The target is a DUF3067 family protein from unclassified Synechococcales, possibly a single domain of it, and the binder is an antibody Fv. Every structure and every effect on binding here comes from prediction, not measurement.

Target sequence: MTGQAFHQLMLGKWGRSYDVQLRKTQGKIFVQIMWKFWGQASYPRGLEAHLEHLTEVGNYIQALGMVESFQAAVSQAKGHPRIGKAISIPLDVDLGDRASEWMLND

Starting design: VH: DVQLVESGGGLVQPGGSRKLSCSASGFTSSSGDSHWVRQAPEKGLEWVAYIMSLIDLIYYADTVKGRFTISRDDPKNTLFLQMTSLRSEDTAMYYCVRGSGLSSKNKDQFWGQGTTLTVSS VL: DIVMTQATSSVPVTPGESVSISCRSSKSVQKINGYPQLYWFLQRPGQSPQLLIYRASSRFSGVPDRFSGSGSGTAFTLTISRLEAEDVGVYYCMQDNLILLTFGAGTKLELK

Co-folded model of the target and the binder:
Amino acid sequence: MTGQAFHQLMLGKWGRSYDVQLRKTQGKIFVQIMWKFWGQASYPRGLEAHLEHLTEVGNYIQALGMVESFQAAVSQAKGHPRIGKAISIPLDVDLGDRASEWMLND
Amino acid sequence: DVQLVESGGGLVQPGGSRKLSCSASGFTSSSGDSHWVRQAPEKGLEWVAYIMSLIDLIYYADTVKGRFTISRDDPKNTLFLQMTSLRSEDTAMYYCVRGSGLSSKNKDQFWGQGTTLTVSS
Amino acid sequence: DIVMTQATSSVPVTPGESVSISCRSSKSVQKINGYPQLYWFLQRPGQSPQLLIYRASSRFSGVPDRFSGSGSGTAFTLTISRLEAEDVGVYYCMQDNLILLTFGAGTKLELK
């Protein structure tokens, strides 16, 4: 999923293009839609840097084979990110034979 | 100048353990994803392990899973491969590889010179 | 898992000739920003692998223009025009899907 497509997905859903983070917790991977958004005074990225960041996260979603699932989950999400409460979208990835028990949390 | 330098190879008995290190220098910013790749004598290149730059998402080749552990020390810009239960088929030149196609800015891959591990009685 | 196949293991060559090396993948090679993540390496005897081509067709810095890459999807070709004696060694294709690196078995160029 390109950063431009990611940007438009969030604009279409919420009217804002939020910051995003890839997170791993207890062997499960999540994309967190954060409450800061592009164009907000406290958001440190300009448009080019924001799209580049979305591209990086979107590339990992694609590498994990989860683009369509992620898009559907965003479309079905209820509400929007709030201060201190991100929207967490699980990537239901099989980490069995391709993952290690030595993986670390962020 | 970008440099990757592997160390820690040498002769080890079957069933033994060894920790390889890869020191990186000359990188100006952003950590790329990191890999270990090996090459047995007179054989092709075999990918061994991966660690993701954004989170500690780790993958291993089936041939080493459960025996090898990849890790990193970001303050020291160092990548590690902890190897246990070593077998004769683990005898190889081990390369660390940094950089990937994660973004349009990471066009290159960088390879170290390698460190040789020999597993023999 | 994606498999990279170099059907030819060895090619005898003569300096001055043109040579093509094929690489096929079992699945379409991943694109990032429209570019296939397909790489070509040369390993000269006693040396580490050296990057020649990235993104299927882009020459790495300092690589002579006699090396060219082409292809997309599942079929890729490295072409060496006006081959020089220093071009002997083993050529590997590799795919990078952001998580796994997968190598072909290699194609050795050797002088006749």
């Amino acid at each position: 999923m390109t950063g431009q497509a990611f940007h438009q997905l969030m604009l279409g859903k919420w009217g804002r293009s939020y910051d995003v983070q890839l997170r791993k917790t207890q062997g499960k991977i999540f994309v967190q839609i954060m409450w800061k958004f592009w164009g907000q005074a406290s958001y440190p990225r300009g448009l080019e840097a924001h799209l580049e960041h979305l591209t990086e996260v979107g590339n990992y979603i694609q590498a994990l084979g989860m683009v369509e699932s992620f898009q559907a989950a965003v479309s079905q999400a209820k509400g929007h990110p709030r201060i201190g409460k991100a929207i967490s979208i699980p990537l239901d990835v099989d980490l069995g034979d391709r993952a290690s028990e030595w993986m670390l949390n962020d | 100048d970008v440099q990757l330098v592997e160390s820690g190879g040498g002769l080890v008995q079957p069933g033994g353990s060894r920790k390889l290190s890869c020191s990186a220098s000359g990188f100006t910013s952003s950590s790329g994803d990191s890999h270990w790749v090996r090459q047995a004598p007179e054989k092709g290149l075999e990918w061994v392990a991966y660690i993701m730059s954004l989170i500690d998402l780790i993958y291993y080749a089936d041939t080493v899973k459960g025996r090898f552990t990849i890790s990193r020390d970001d303050p020291k810009n160092t990548l590690f491969l902890q190897m246990t239960s070593l077998r004769s088929e683990d005898t190889a030149m081990y390369y660390c590889v940094r950089g990937s196609g994660l973004s349009s800015k990471n066009k290159d891959q960088f390879w170290g010179q390698g460190t040789t591990l020999t597993v023999s009685s | 898992d994606i498999v990279m196949t170099q059907a030819t293991s060895s090619v005898p060559v003569t300096p001055g000739e043109s040579v093509s090396i094929s690489c096929r993948s079992s699945k379409s090679v991943q694109k990032i920003n429209g570019y296939p993540q397909l790489y070509w390496f040369l390993q000269r005897p006693g040396q580490s692998p050296q990057l020649l081509i990235y993104r299927a067709s882009s020459r790495f810095s300092g690589v002579p223009d006699r090396f060219s890459g082409s292809g997309s999807g599942t079929a890729f070709t490295l072409t060496i025009s006006r081959l020089e004696a220093e071009d002997v060694g083993v050529y590997y294709c590799m795919q990078d899907n952001l998580i796994l690196l997968t190598f072909g078995a290699g194609t050795k160029l050797e002088l006749k």

Numbering runs sequentially along each chain. Binder residues are marked heavy or light, and all others belong to the target.

The starting design sits across a target helix. Heavy Asp33 hydrogen-bonds to Tyr60, while heavy Met52, Leu54 and Leu102 gather around the same ring. Heavy Ile55 and Leu57 reach the strands at Leu22, Arg23 and Ile29. Light Ile32, Leu98 and Ile99 cover Asn59, Ala63 and Leu64. This design is the first template, the running best on which each step builds.

## Step 1: Swaps in both chains

Q: What happens with heavy L54V and K105P plus light D96H and L98G?

A: Predicted binding is essentially unchanged, and the template stays. The pose shifts. In CDR-H2, heavy Val54 keeps Tyr60 but lets go of Glu56. Light Gly98 gives up Asn59 and Ala63, heavy Pro105 loses a faint touch on Glu52, and light 96 remains out of contact. The contacts do not explain why these losses cost so little.

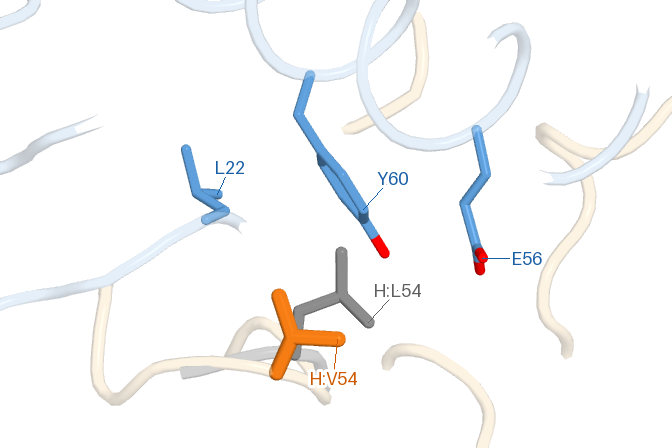
Heavy L54V near Leu22, Glu56 and Tyr60, with the old side chain gray, the new one orange and target residues blue. The close-ups each come from a single predicted structure, whose polar contacts are dashed; the text goes by what most predictions agree on, which may be fewer bonds.

## Step 2: Heavy 58

Q: What does heavy I58N do in CDR-H2?

A: The calculation has no real preference, so the template is kept. The isoleucine rests on Met103, whereas the asparagine only grazes Asn105, and light Ile99 slips off Ala63. The hydrophobic contact with Met103 appears dispensable.

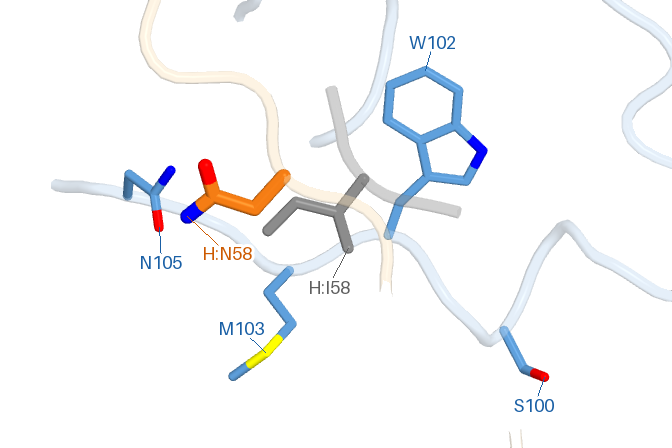
Heavy I58N beside target Ser100, Trp102, Met103 and Asn105.

## Step 3: Four aliphatic residues

Q: How does heavy I58V fare with light I32S, I99K and L100Y?

A: The set is disfavored by the calculation and dropped. No reliable pose emerges. Light Ile32 against Asn59 and light Ile99 against Ala63 and Leu64 both give way to polar residues. Lysine may suit that nonpolar patch poorly, but no swap is isolated.

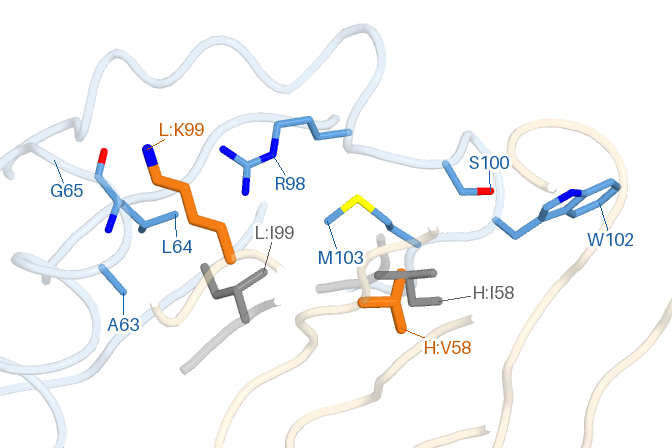
Light I99K and heavy I58V, laid onto the template's pose, near Ala63, Leu64, Arg98 and Met103.

## Step 4: An isomer in CDR-L3

Q: Does light I99L, which just moves a methyl branch, matter?

A: It is predicted to improve binding, and this design becomes the template. Light Leu99 leaves Ala63 and Leu64 and merely brushes Tyr60, but the pose shifts. Heavy Ile55 gains Ile29, light Ile32 gains Ala63, and light Asn33 hydrogen-bonds to the Thr2 backbone, although light Leu98 loses Asn59. The benefit probably lies in this reseating.

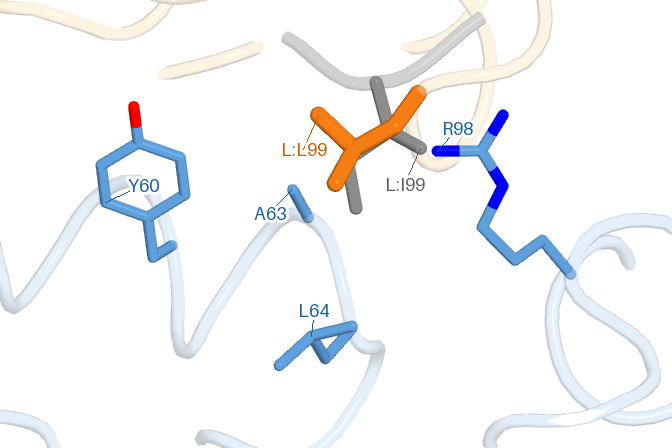
Light I99L with Tyr60, Ala63, Leu64 and Arg98.

## Step 5: Along CDR-H2

Q: What comes of heavy S53K, L54W, D56S and I58T together?

A: The modelled interaction gets stronger, and all four swaps enter the template. Heavy Lys53 forms a salt bridge with Glu56 where serine had no steady partner. Heavy Trp54 keeps Glu56 and Tyr60 and extends to Leu22 and Val57. Heavy 56 trades a backbone hydrogen bond to Lys24 for contact with Asp106, and heavy Thr58 skims Trp102. Charge pairing and a broader nonpolar surface are plausible contributors, though neither is tested alone.

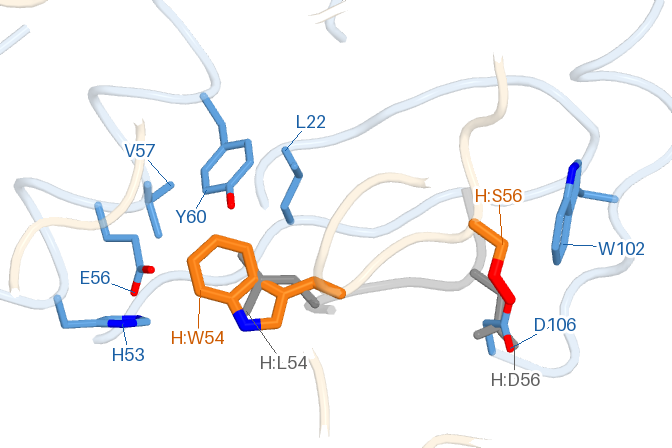
Heavy L54W and D56S among Leu22, Glu56, Val57, Tyr60 and Asp106.

## Step 6: CDR-H2 and CDR-L1

Q: And heavy S56G and T58D with light I32T?

A: Predicted binding is sharply reduced, so the template stands. The model cannot place this variant with confidence. Light Ile32 had lain across Asn59, Gln62 and Ala63, and threonine offers less nonpolar surface. Added flexibility at heavy 56 or a charge beside Trp102 could also be responsible.

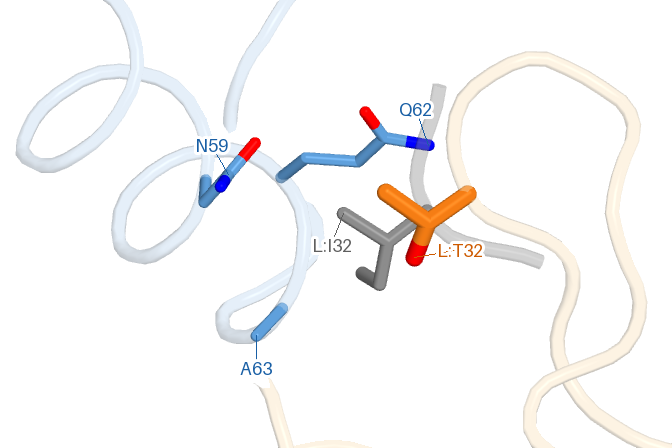
Light I32T, laid onto the template's pose, by Asn59, Gln62 and Ala63.

## Step 7: Two glycines and a tyrosine

Q: Where do heavy K53G, S56G and S104Y lead?

A: The variant is inferior by the score and is set aside. Heavy Gly53 cannot bridge to Glu56, and heavy Gly56 leaves Asp106. In CDR-H3, heavy Ser104 had hydrogen-bonded to the Glu52 backbone and nestled against Glu52, Thr55 and Glu56; tyrosine retains only Thr55. New contacts from heavy Trp54, including a hydrogen bond to Glu56, evidently do not compensate.

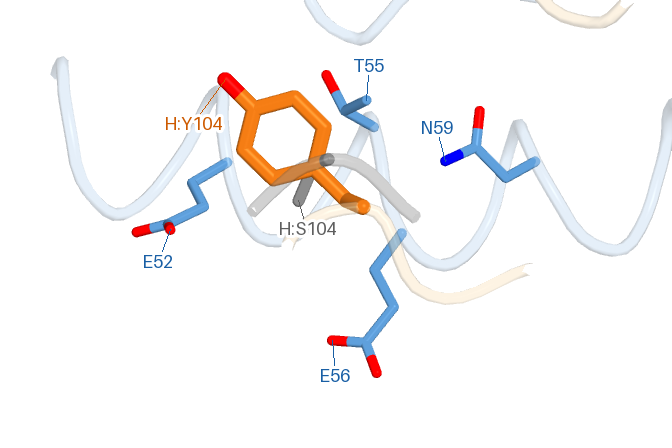
Heavy S104Y against Glu52, Thr55, Glu56 and Asn59.

## Step 8: Around Tyr60 and Ala63

Q: What follows from heavy Y50N with light I32L and L98E?

A: The calculation strongly disfavors them, and none is kept. No dependable pose is found. In the template, heavy Tyr50 just reaches Tyr60, while light Ile32 and Leu98 both meet Ala63. Burying glutamate against alanine would be costly, but that is only one possible cause.

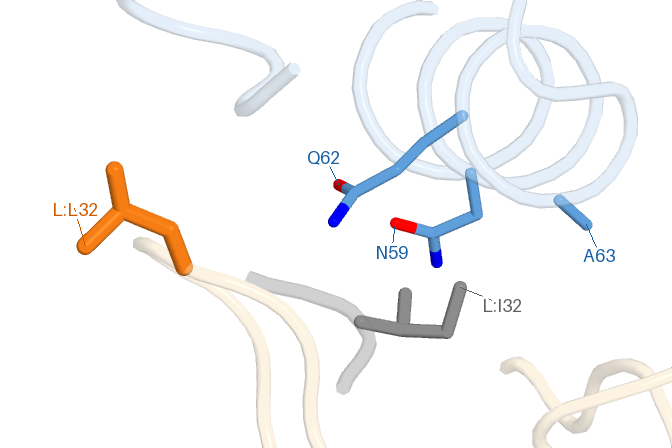
Light I32L, laid onto the template's pose, near Asn59, Gln62 and Ala63.

## Step 9: Proline in CDR-H3

Q: What is the effect of heavy S104P alone?

A: Predicted binding holds about level, and the template keeps serine. Proline lacks the hydrogen bond to the Glu52 backbone yet still fits against Glu52, Thr55 and Glu56. A compact fit seems to matter more here than that bond.

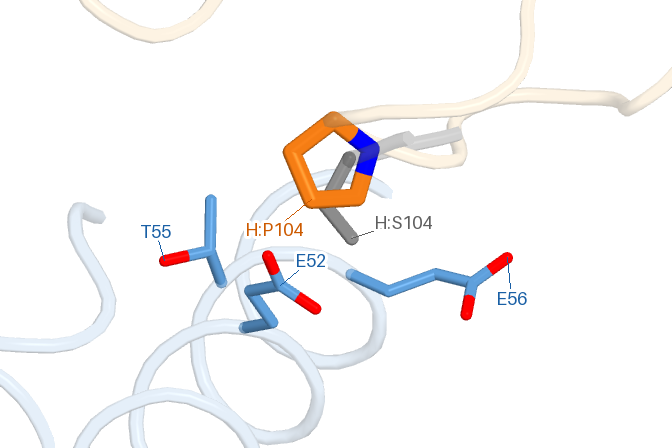
Heavy S104P facing Glu52, Thr55 and Glu56.

## Step 10: An amide in CDR-L3

Q: How does light L98Q do by itself?

A: It is predicted to impair binding and is not adopted. Glutamine abandons Ala63 and hardly reaches Arg98. Heavy Ile55 loses Leu22, though heavy Ser56 gains a backbone hydrogen bond with Asn105. Leucine's nonpolar contact seems useful in this pose, even though glycine was tolerated in the shifted pose of step 1.

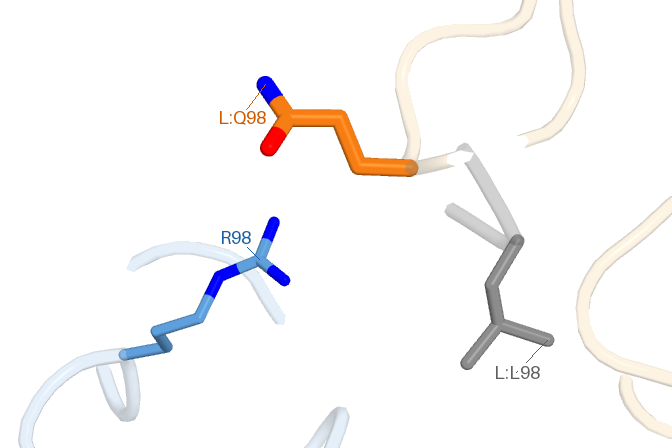
Light L98Q near Arg98, with the old binder laid onto the new pose.

## Step 11: Two charges and a valine

Q: What about heavy I55E and S104R with light L98V?

A: The modelled interaction gets much weaker, leaving the template in place. The variant has no trustworthy pose. Heavy Ile55 had spanned Leu22, Arg23, Lys24 and Ile29. Glutamate might seem a match for the basic pair, but it sacrifices nonpolar surface, and arginine may crowd heavy 104. The blame cannot be divided.

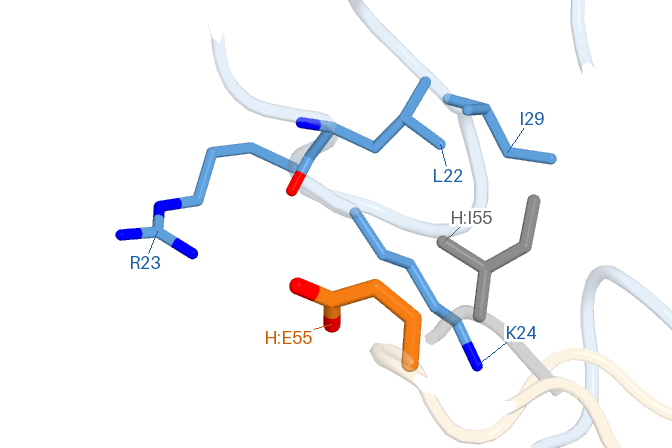
Heavy I55E with Leu22, Arg23, Lys24 and Ile29.

## Step 12: CDR-H3 and CDR-L1

Q: What if heavy S104P comes with heavy G99A and light K31Q?

A: This combination is favored by the calculation and becomes the template. Heavy Pro104 sits as in step 9, heavy Ala99 has no steady target contact, and light Gln31 preserves the backbone hydrogen bond to Gln62.

The gains are nearby: heavy Lys53 meets Tyr60, and the backbones of heavy Leu102 and Ser103 hydrogen-bond to Tyr60 and Glu56 respectively. Heavy Leu102 loses Ala63, and light Asn33 loses Thr2. Alanine and proline may together stiffen CDR-H3, since proline alone made little difference.

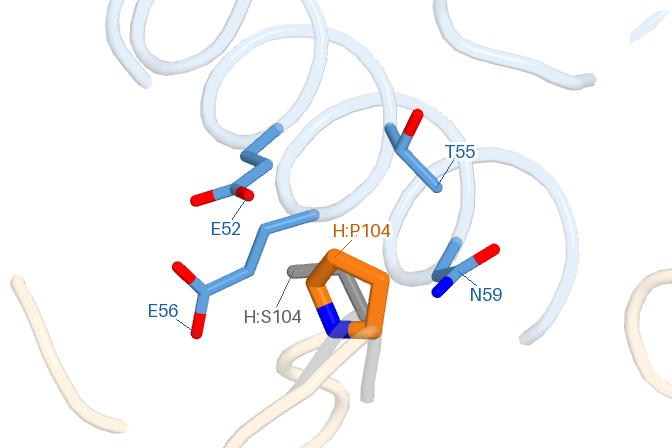
Heavy S104P alongside Glu52, Thr55, Glu56 and Asn59.

## Step 13: Mostly like for like

Q: How do heavy D33E, K53R and S100G behave with light L98F?

A: Predicted binding is greatly reduced, and the swaps are discarded. No convincing pose forms. In the template, heavy Asp33 hydrogen-bonds to Tyr60, heavy Lys53 pairs with Glu56, heavy Ser100 grazes both, and light Leu98 lies among Ala63, Leu64 and Leu95. Both charges survive, so altered reach or loop shape may be the trouble.

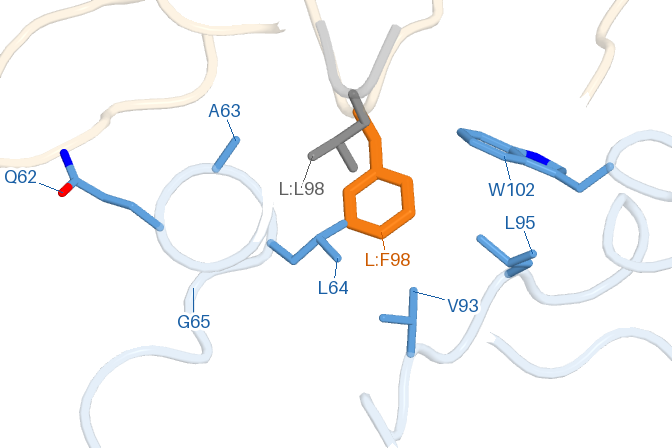
Light L98F amid Ala63, Leu64, Gly65, Leu95 and Trp102.

## Step 14: Both CDR3 loops

Q: What do heavy S100N and S103V bring, with light L98F and L100I?

A: They are predicted to impair binding, and the template remains. Heavy Asn100 only brushes Glu56, and heavy Val103 loses the backbone hydrogen bond to it. Light Phe98 exchanges Leu95 for Gly65, while light Ile100 keeps Arg98 but drops Trp102. The salt bridge from framework heavy Lys65 to Glu101 also goes, suggesting that this edge loosens.

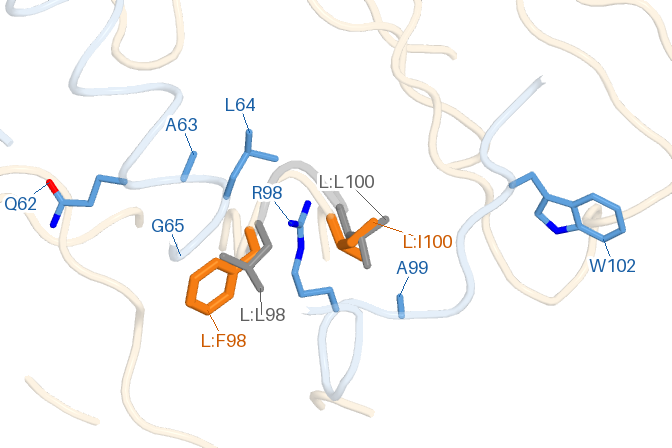
Light L98F and L100I near Ala63, Leu64, Gly65, Arg98 and Trp102.

## Step 15: Moving tyrosines

Q: What results from heavy T58Y, Y59I and K105Y with light L98Q?

A: The variant is far inferior by the score and is left behind. The pose shifts. Heavy Tyr105 forfeits the lysine's salt bridges to Glu48 and Glu52. Heavy Tyr58 finds Asn105, but heavy Ile59 and light Gln98 both lose Leu95. Glutamine was already unfavorable alone, and the lost charge pairing probably adds to the cost.

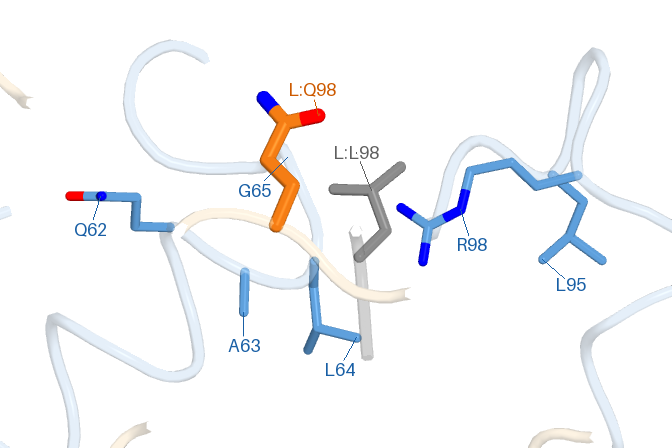
Light L98Q near Gln62, Ala63, Leu64 and Leu95.

## Step 16: Acid to amide

Q: What does heavy D108N change in CDR-H3?

A: The modelled interaction gets far weaker, so aspartate stays. Neither residue steadily touches the target, so direct contacts give no explanation. Elsewhere, heavy Lys53 loses Tyr60, heavy Ile55 loses Leu22, and heavy Lys65 loses Glu101. The aspartate may support the loop's conformation.

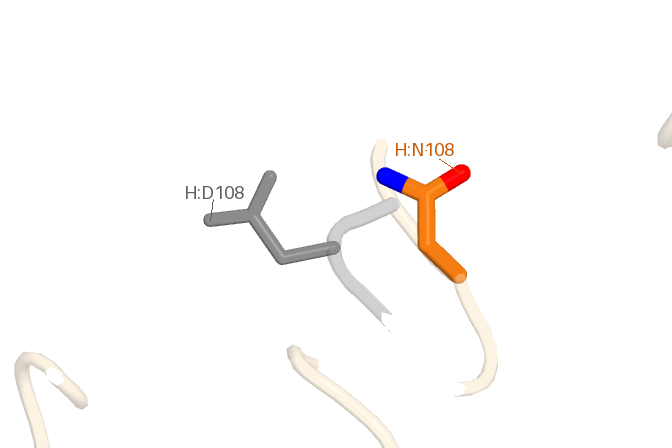
Heavy D108N, with the old binder laid onto the new pose and no target residue close enough to draw.

## Step 17: Aromatic rings

Q: How does the design respond to heavy Y59F, P104F and K105H with light I32F?

A: Predicted binding is reduced, and the template is retained. Light Phe32 keeps Asn59, Gln62 and Ala63, but all the swapped heavy residues disengage: 59 from Leu95 and Trp102, 104 from the helix, and 105 from Glu48 and Glu52. Mostly neutral histidine is probably a poor substitute for lysine there.

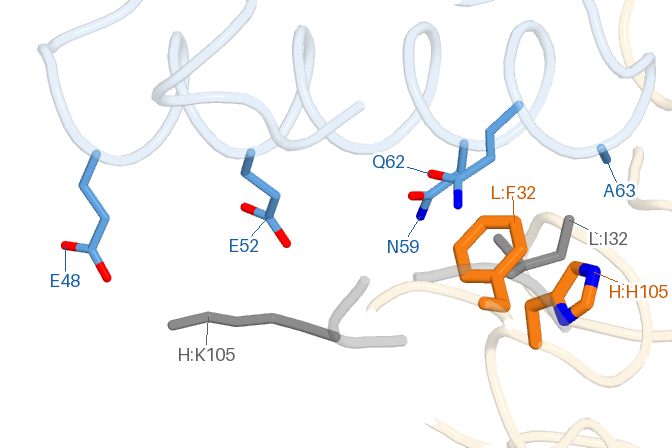
Light I32F and heavy K105H with Glu48, Glu52, Asn59, Gln62 and Ala63.

## Step 18: Polar and aliphatic swaps

Q: What about heavy Y59K and L102S with light I32L and L100V?

A: The calculation disfavors the set, and it is not carried forward. Heavy Lys59 bridges to Glu101 but sits near the like-charged Arg98, and heavy Lys65 loses its own bridge. Heavy Ser102 hydrogen-bonds to Glu56 in place of leucine's hold on Asn59 and Tyr60. Light Leu32 keeps only Asn59, and light Val100 loses Trp102. The new polar bonds apparently do not repay the lost packing.

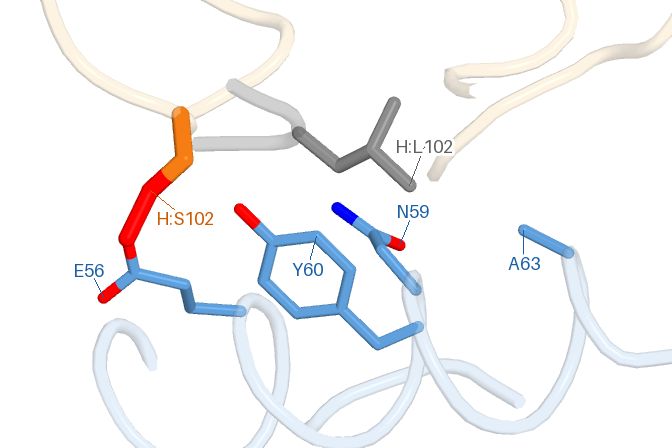
Heavy L102S beside Glu56, Asn59, Tyr60 and Ala63.

## What the target wants

The best design is the template from step 12, carrying light K31Q and I99L and heavy S53K, L54W, D56S, I58T, G99A and S104P. Its predicted binding is far better than the starting design's, with a moderately confident interface.

Final design: VH: DVQLVESGGGLVQPGGSRKLSCSASGFTSSSGDSHWVRQAPEKGLEWVAYIMKWISLTYYADTVKGRFTISRDDPKNTLFLQMTSLRSEDTAMYYCVRASGLSPKNKDQFWGQGTTLTVSS VL: DIVMTQATSSVPVTPGESVSISCRSSKSVQQINGYPQLYWFLQRPGQSPQLLIYRASSRFSGVPDRFSGSGSGTAFTLTISRLEAEDVGVYYCMQDNLLLLTFGAGTKLELK

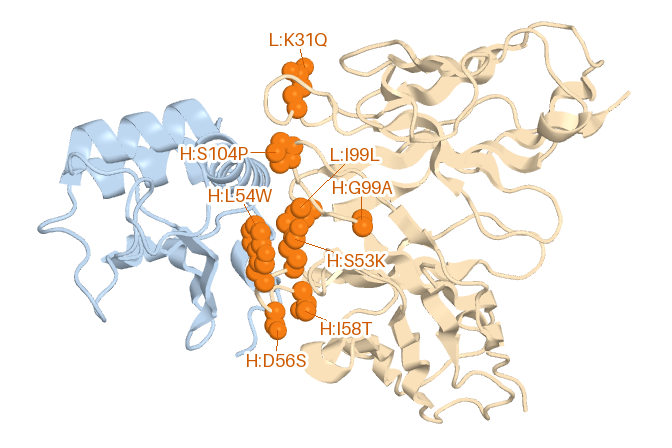
The final complex, with the target pale blue, the binder pale orange and side chains that differ from the start as orange spheres.

The predictions favor a binder centered on Tyr60, with heavy Asp33 hydrogen-bonding to it and nonpolar heavy Met52, Trp54 and Leu102 around it. They favor lysines at heavy 53, 65 and 105, facing Glu56, Glu101 and the Glu48/Glu52 pair, and a compact serine or proline at heavy 104. Hydrophobic side chains suit the flanks: heavy Ile55 on the strands, heavy Tyr59 and light Leu100 at Trp102, and light Ile32, Leu98 and Leu99 around Ala63.

The predictions disfavor glutamine at light 98 and asparagine at heavy 108, each tested alone. With less certainty, because those swaps came in groups, they argue against removing the lysines at heavy 53 and 105, enlarging heavy 104, or putting polar side chains on the nonpolar patches.